Researcher: The target is the disease resistance R13L4/SHOC-2-like LRR domain-containing protein from Onchocerca flexuosa.

Target sequence: MISRNLSHLKSFALCGDYFPNLTSTGLIALLRLQSLSELSLDYNSSVSNEVLEKITDNLPHLRLLSLAYAGSDATITEEVVMKIGKLKELQTLDVSSLAAITDSSLSTIVCGCSKLQIIRAHCCTYLGNEGVCSLTMLKNLEHVDLSGCLLVGIF

Starting minibinder: GVEADLAILKEILKLLLGDDATAELRSKLIALFEDATTGQVVIEVPDVEATITKDRSDDDDDDDDVDYRIVIRNKSYLRRRRRRRR

Predicted starting complex, target first:
């Protein structure tokens, strides 16, 4: 299995569904590559609470995490998505379309990820104005995408 | 070393692409690792495309350092995305 550290692999992206040879065990084994600074699992339905816990436990030095349209409403919960706040070095976060992103979970993530420069939360159905207000805590924030968040008021 | 990094990358790509790409993959990865410059390898199997990129690090102090990026995408998903934009 993948138990060795590949010190030169800095970025890994596994986008989309239906990788015929990929199992949950295999995905979790890839999350042991502690050299990674960038991880993208966009559109990957295999992302779950267990996968998120392994990301936050094993890759605490990530600078980029992208989970856009990952998992499903049944596989990712508000409580576990808050653990993204453990990634103290994170500069770029994409949580677009994750139902687990709420005012409470986004506020918790933002409180922990004080170095964030880029946040994308496109079409986060349960995110409202109080969660968006938490972004004011981020001193380094340079880019925000909240398009499609229907609870975020215009007036 | 190069041979250890090749073994790890081969294991990762075998996990994701299956055995079908193994022989061609080995020769392409050797060429990428042994070249001192930047480079890219594209590997296609029926449903999946994998791209391995070797770039110089953005860190100015470590000009000899290289970074690898692996991007793996399901080809059926990519075709559907290009045809059904919203």
């Amino acid at each position: 299995m993948i138990s060795r550290n590949l010190s030169h692999l800095k970025s890994f992206a596994l986008c989309g569904d239906y990788f015929p040879n990929l199992t949950s065990t295999g995905l979790i084994a890839l999350l042991r590559l502690q050299s990674l600074s960038e991880l993208s699992l966009d559109y990957n339905s295999s992302v779950s609470n267990e996968v998120l816990e392994k990301i936050t436990d094993n890759l605490p030095h990530l600078r980029l995490l992208s989970l856009a349209y990952a998992g499903s409403d049944a596989t990712i919960t508000e409580e576990v998505v808050m653990k993204i706040g453990k990634l103290k070095e994170l500069q770029t976060l994409d949580v677009s379309s994750l139902a687990a992103i709420t005012d409470s979970s986004l506020s918790t993530i933002v409180c922990g990820c004080s170095k964030l420069q880029i946040i994308r939360a496109h079409c986060c159905t349960y995110l409202g104005n109080e969660g968006v207000c938490s972004l004011t805590m981020l001193k380094n924030l340079e880019h925000v995408d909240l398009s499609g968040c229907l609870l975020v008021g215009i007036f | 070393g190069v041979e250890a990094d090749l073994a790890i990358l081969k294991e990762i790509l075998k996990l994701l692409l299956g055995d079908d790409a193994t022989a061609e993959l080995r020769s392409k990865l050797i060429a990428l690792f042994e070249d001192a410059t930047t480079g890219q390898v594209v590997i296609e199997v029926p449903d999946v495309e994998a791209t391995i990129t070797k770039d110089r690090s953005d860190d100015d102090d470590d000009d000899d350092d290289v970074d690898y990026r692996i991007v793996i995408r399901n080809k059926s998903y990519l075709r559907r995305r290009r045809r059904r934009r919203r």

Modeller: All structures and binding outcomes here are computer predictions, not measurements.

Researcher: What do the binder swaps A7M, I70T and R81A do?

Modeller: Predicted binding is weaker. On the binder's third strand, T70 keeps the backbone hydrogen bonds to target S11 and A13 but loses isoleucine's contact with target L9. Polar threonine may suit that greasy spot poorly, though the other swaps, both off the interface, could contribute.

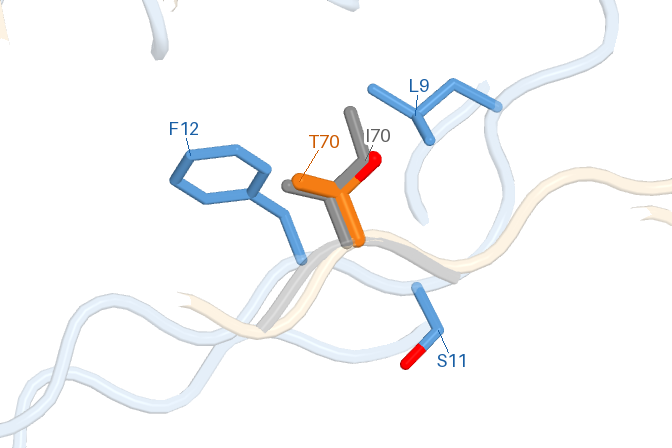
I70T near target L9, S11 and F12, with the old side chain gray, the new orange and target residues blue. Here and below, any dashes link polar atoms that lie close in one sampled model; the description keeps to bonds found in a majority of the models.

Researcher: Back on the starting design, what about R69M and I72Y?

Modeller: This variant is expected to be a much weaker binder, with no reliable placement. Methionine cannot make R69's salt bridge to target E38, and tyrosine may be too bulky where I72 nestled against target F12, L14 and F19.

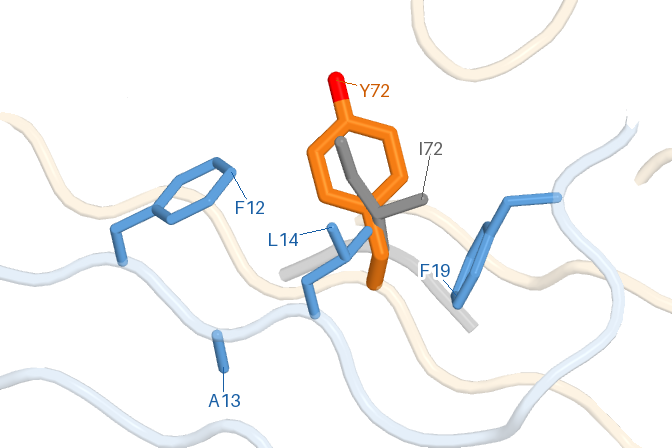
I72Y near target F12, L14 and F19.

Researcher: And L16V, I72N and R73K?

Modeller: Predicted binding is much weaker, and the docking is again uncertain. Binder L16 lay against target L14 and L22, while R73 was peripheral. I suspect N72, which replaces a central hydrophobic side chain with a polar amide.

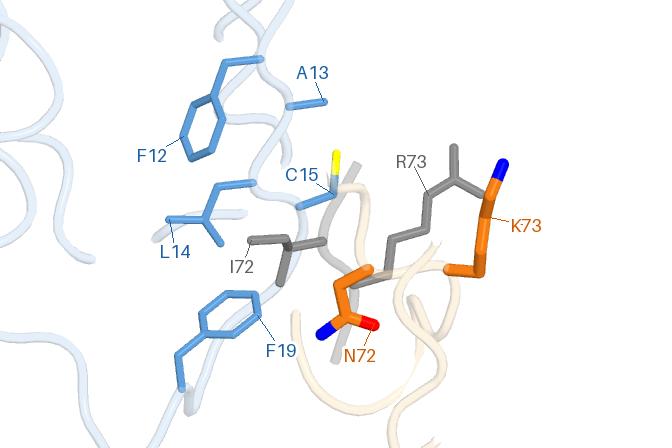
I72N and R73K, overlaid on the earlier pose, near target F12, L14 and F19.

Researcher: How do Y68Q and I70V fare?

Modeller: They give weaker predicted binding. The binder shifts, and Q68 lacks the backbone hydrogen bond to target H8. V70 still reaches target L9 and F12, but both new side chains offer less hydrophobic surface, which may matter.

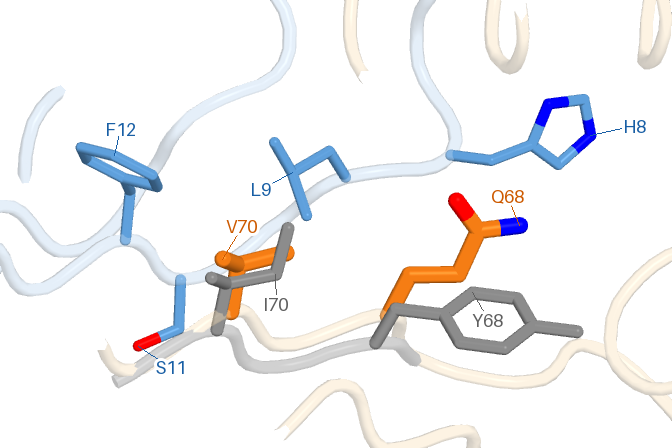
Y68Q and I70V near target H8, L9 and F12.

Researcher: What about just L16V and R73K?

Modeller: Predicted binding is stronger, so this becomes the working design. In the binder's first helix, V16 keeps target L14 and trades L22 for F19, while neighbouring L17 gains a backbone hydrogen bond to target N21. K73 stays peripheral. The comparison also singles out I72N as the earlier problem.

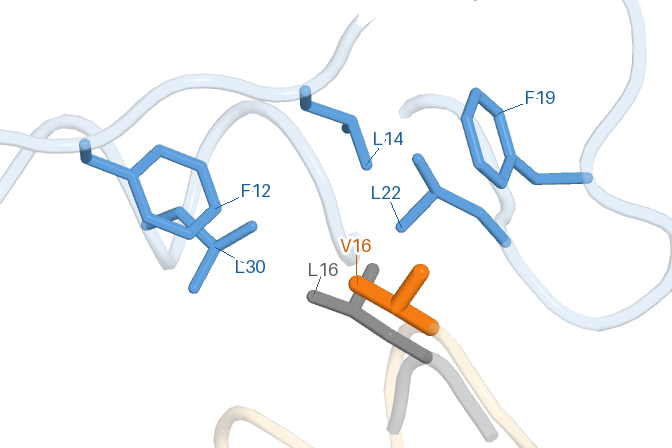
L16V near target L14, F19 and L22.

Researcher: Suppose we add D5T, G18S and V48M.

Modeller: That is expected to be a weaker binder. T5 still only grazes target L6, and S18 loses a faint touch on target N21. M48, on the second strand, still meets target F19, but binder I72 loses target F12, possibly the real cost.

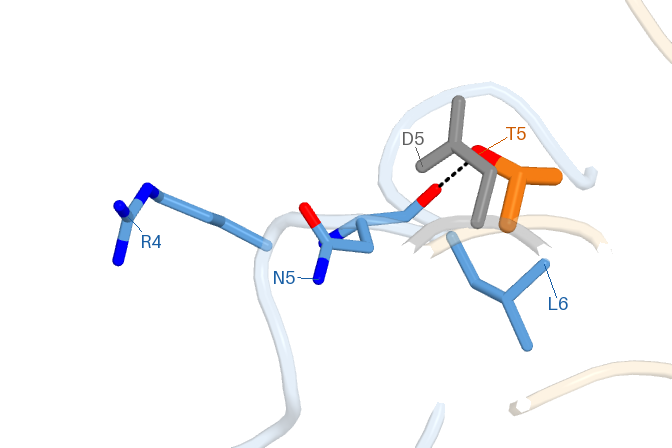
D5T near target R4, N5 and L6.

Researcher: And D5T with R69A and N74G?

Modeller: Predicted binding is essentially unchanged, and the working design stays. A69 hardly reaches target S11. G74 keeps its backbone bond to target C15 but gives up G16, Y18 and F19, so these side chains seem dispensable here.

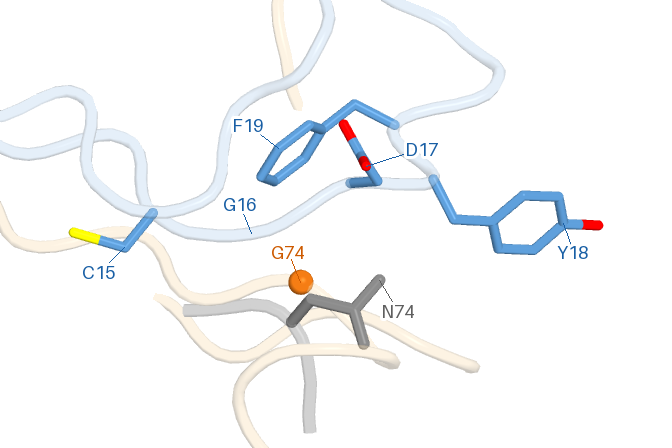
N74G near target C15, Y18 and F19.

Researcher: What happens with L9W, G18L and Y68K?

Modeller: Predicted binding becomes much weaker. The binder moves, W9 nearly loses the contact leucine made with target L6, and K68 no longer rests against target H8, though its backbone bonds survive. L18 remains marginal. Added bulk at binder position 9 or the lost ring at 68 could be responsible.

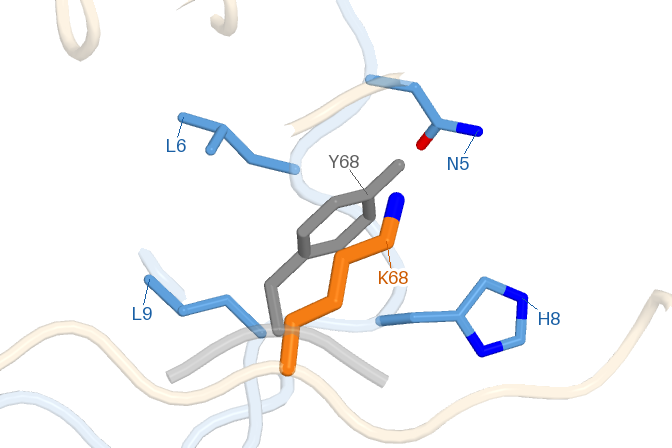
Y68K near target H8 and L9.

Researcher: What about L25I, F33V and R69K?

Modeller: This is expected to be a much stronger binder and becomes the working design. K69 lies against target S11 as arginine did, and the other swaps sit in the second helix, off the interface. Binder D5 now hydrogen-bonds to target H8, while binder L9 and V16 lose target L6 and F19 respectively. The helices may settle differently, but the contacts don't explain so large a gain.

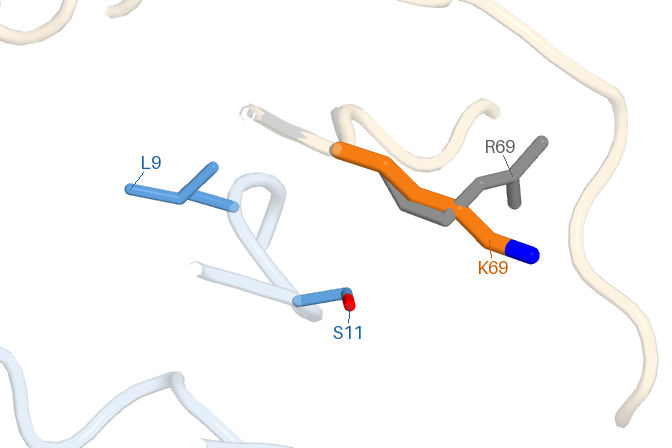
R69K near target L9 and S11.

Researcher: From there, L15Q and N74G?

Modeller: Predicted binding is much weaker. Binder L15 leaned on L30 in a target helix, and polar glutamine loses that contact. G74 drops target Y18 and F19, and binder D5 lets go of target H8. Since an earlier variant tolerated N74G, L15Q seems the likelier cause.

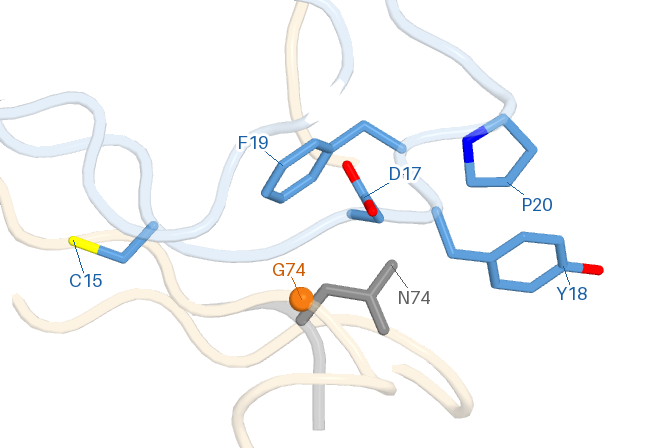
N74G near target C15, Y18 and F19.

Researcher: And L15Q with D67E?

Modeller: Expect a weaker binder. E67 still lies against target K10, but the binder repositions and Q15 meets target L22 instead of L30. Binder I12 loses target F12, and D5 its bond to target H8. New helix contacts with target L6 and L33 apparently don't compensate.

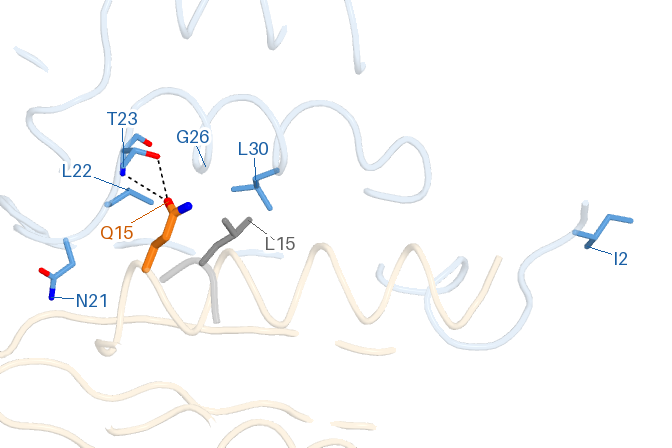
L15Q near target L22 and L30.

Researcher: L15Q with K75P and S76D?

Modeller: Here predicted binding is much weaker. Q15 only skims target L30, and binder D5 again loses its hydrogen bond. P75 and D76 don't engage the target, though proline could disturb the third helix. The glutamine variants together suggest position 15 needs a hydrophobic side chain.

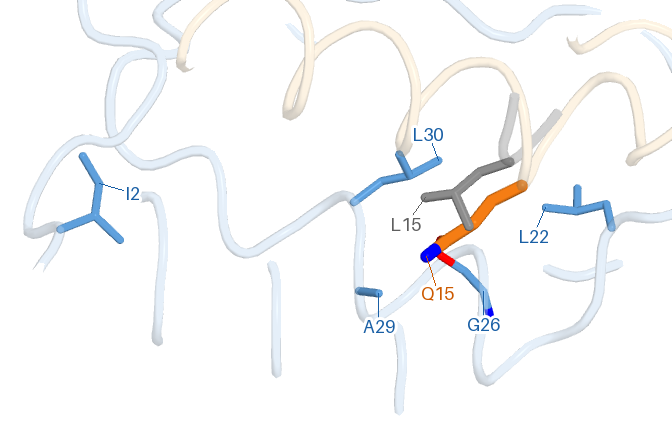
L15Q near target L22, G26 and L30.

Researcher: How about G18Y and V71W?

Modeller: The variant is expected to be a weaker binder. Y18, in a loop, reaches target P20, and W71 keeps target A13 while adding a hydrogen bond to S11. The first helix gains backbone bonds to target N21 and L22, but binder D5 loses target H8 and I12 loses target F12, perhaps a poor trade.

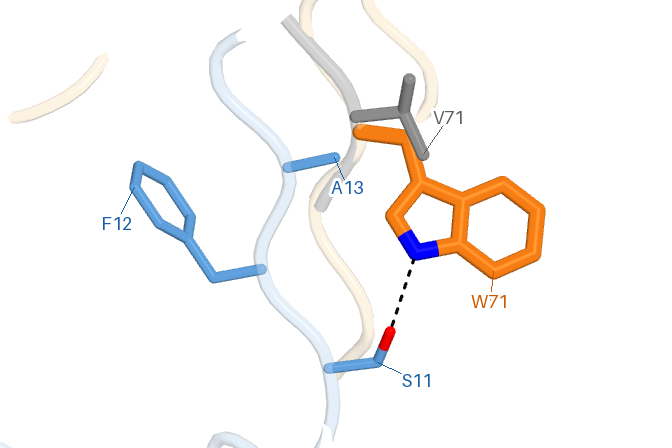
V71W near target S11, F12 and A13.

Researcher: What do L15W, G18T and D67N give?

Modeller: Much weaker predicted binding. W15 spreads across target I2, F12, L14, L22, G26 and L30, yet binder I12 loses target L30 and D5 loses target H8. The large ring may crowd out its neighbours. T18 meets target P20, and N67 stays beside target K10 without its negative charge.

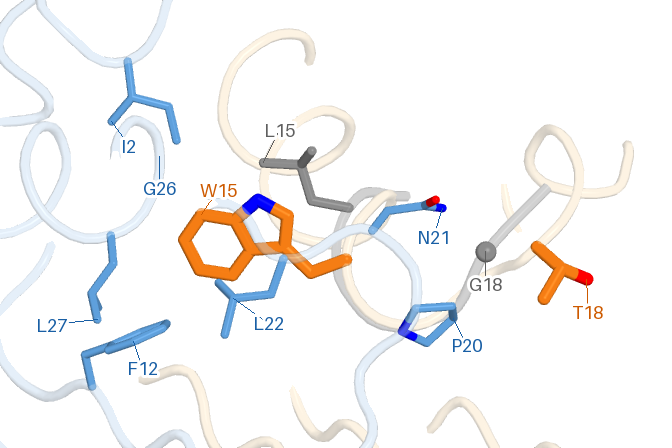
L15W and G18T, with the old binder overlaid on the new pose, near target F12, P20 and L22.

Researcher: And L15F, D47G and Y77F?

Modeller: Predicted binding is weaker. F15 loses target L30 and merely brushes N21 and L22, so being hydrophobic seems insufficient without leucine's shape. G47 loses a faint contact with target P20, while F77 gains target C15, G16 and Y43.

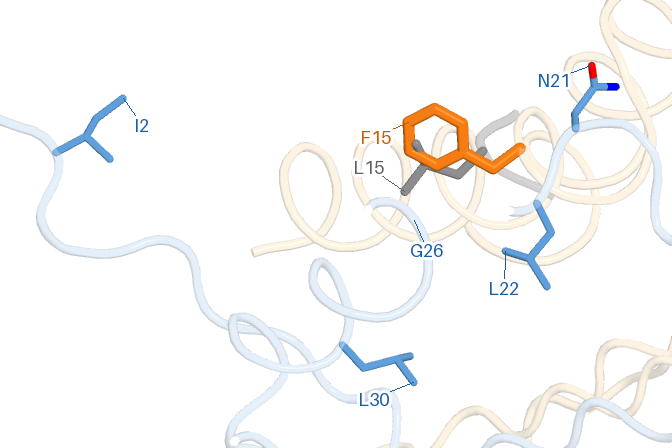
L15F near target N21, L22 and L30.

Researcher: What about A4V, I12L and V71A?

Modeller: These make for a weaker expected binder. I12 touched target F12, L30 and L33, whereas leucine, branched differently, keeps only L30. A71 scarcely reaches target A13, V4 is off the interface, and binder D5 and Y68 lose side-chain contact with target H8. Looser packing is a plausible cause.

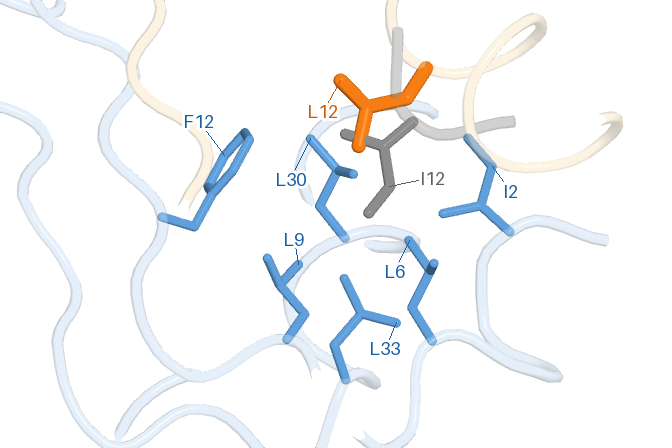
I12L near target F12, L30 and L33.

Researcher: How do L17R, K69Y and I70W compare?

Modeller: Predicted binding is much weaker. R17 lacks the backbone bond to target N21. Y69 adds target K10 and W70 adds target L6, but binder I12 loses target L33 and D5 loses target H8. Tryptophan may wedge the first helix out of place.

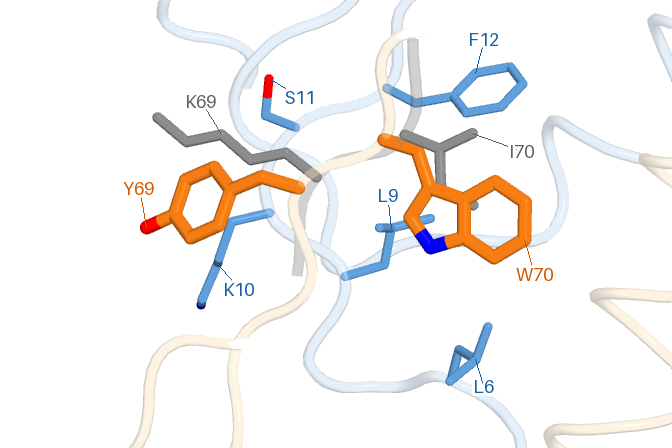
I70W and K69Y near target L6, L9 and K10.

Researcher: And E11Y with K73P?

Modeller: That variant is expected to be a weaker binder. Y11 gains target I2, and P73 grazes target C15 and F19 as lysine did. These contacts don't explain the decline, though proline could strain the pairing strand.

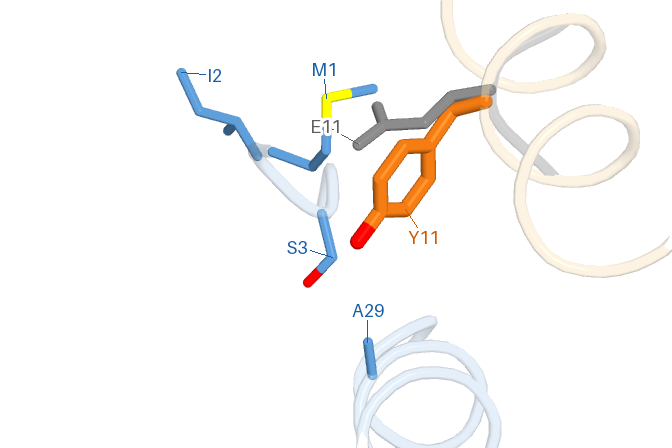
E11Y near target M1, I2 and S3.

Researcher: Which design is best overall?

Modeller: The one carrying L16V, L25I, F33V, R69K and R73K. It has a confidently modelled interface and much stronger predicted binding than the start.

Final sequence: GVEADLAILKEILKLVLGDDATAEIRSKLIALVEDATTGQVVIEVPDVEATITKDRSDDDDDDDDVDYKIVIKNKSYLRRRRRRRR

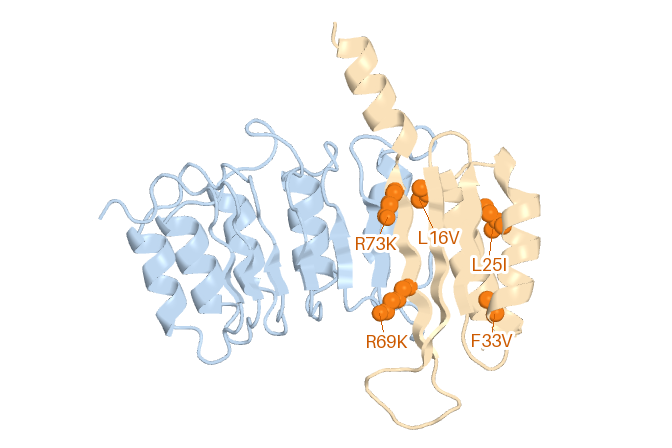
The final complex, with the target pale blue, the binder pale orange and side chains changed from the start as orange spheres.

Researcher: What does this target want from a binder?

Modeller: The predictions favor a strand, binder residues 68 to 74, pairing backbone to backbone with the target between H8 and C15. It carries aromatic Y68 beside target H8 and L9, and isoleucines at 70 and 72 against target L9, F12, L14 and F19, with binder V48 also covering F19.

Alongside, they favor a helix with medium-sized hydrophobic side chains: I12 against target F12, L30 and L33, L15 against target L30, and V16 against target L14. Hydrogen bonds from binder D5 to target H8 and binder L17 to target N21 accompany the best design.

They disfavor polar or bulky aromatic replacements at binder positions 15, 70 and 72, although most were judged alongside other swaps. Extra contacts from large side chains often come at the expense of existing ones, and predicted binding is weaker for those variants.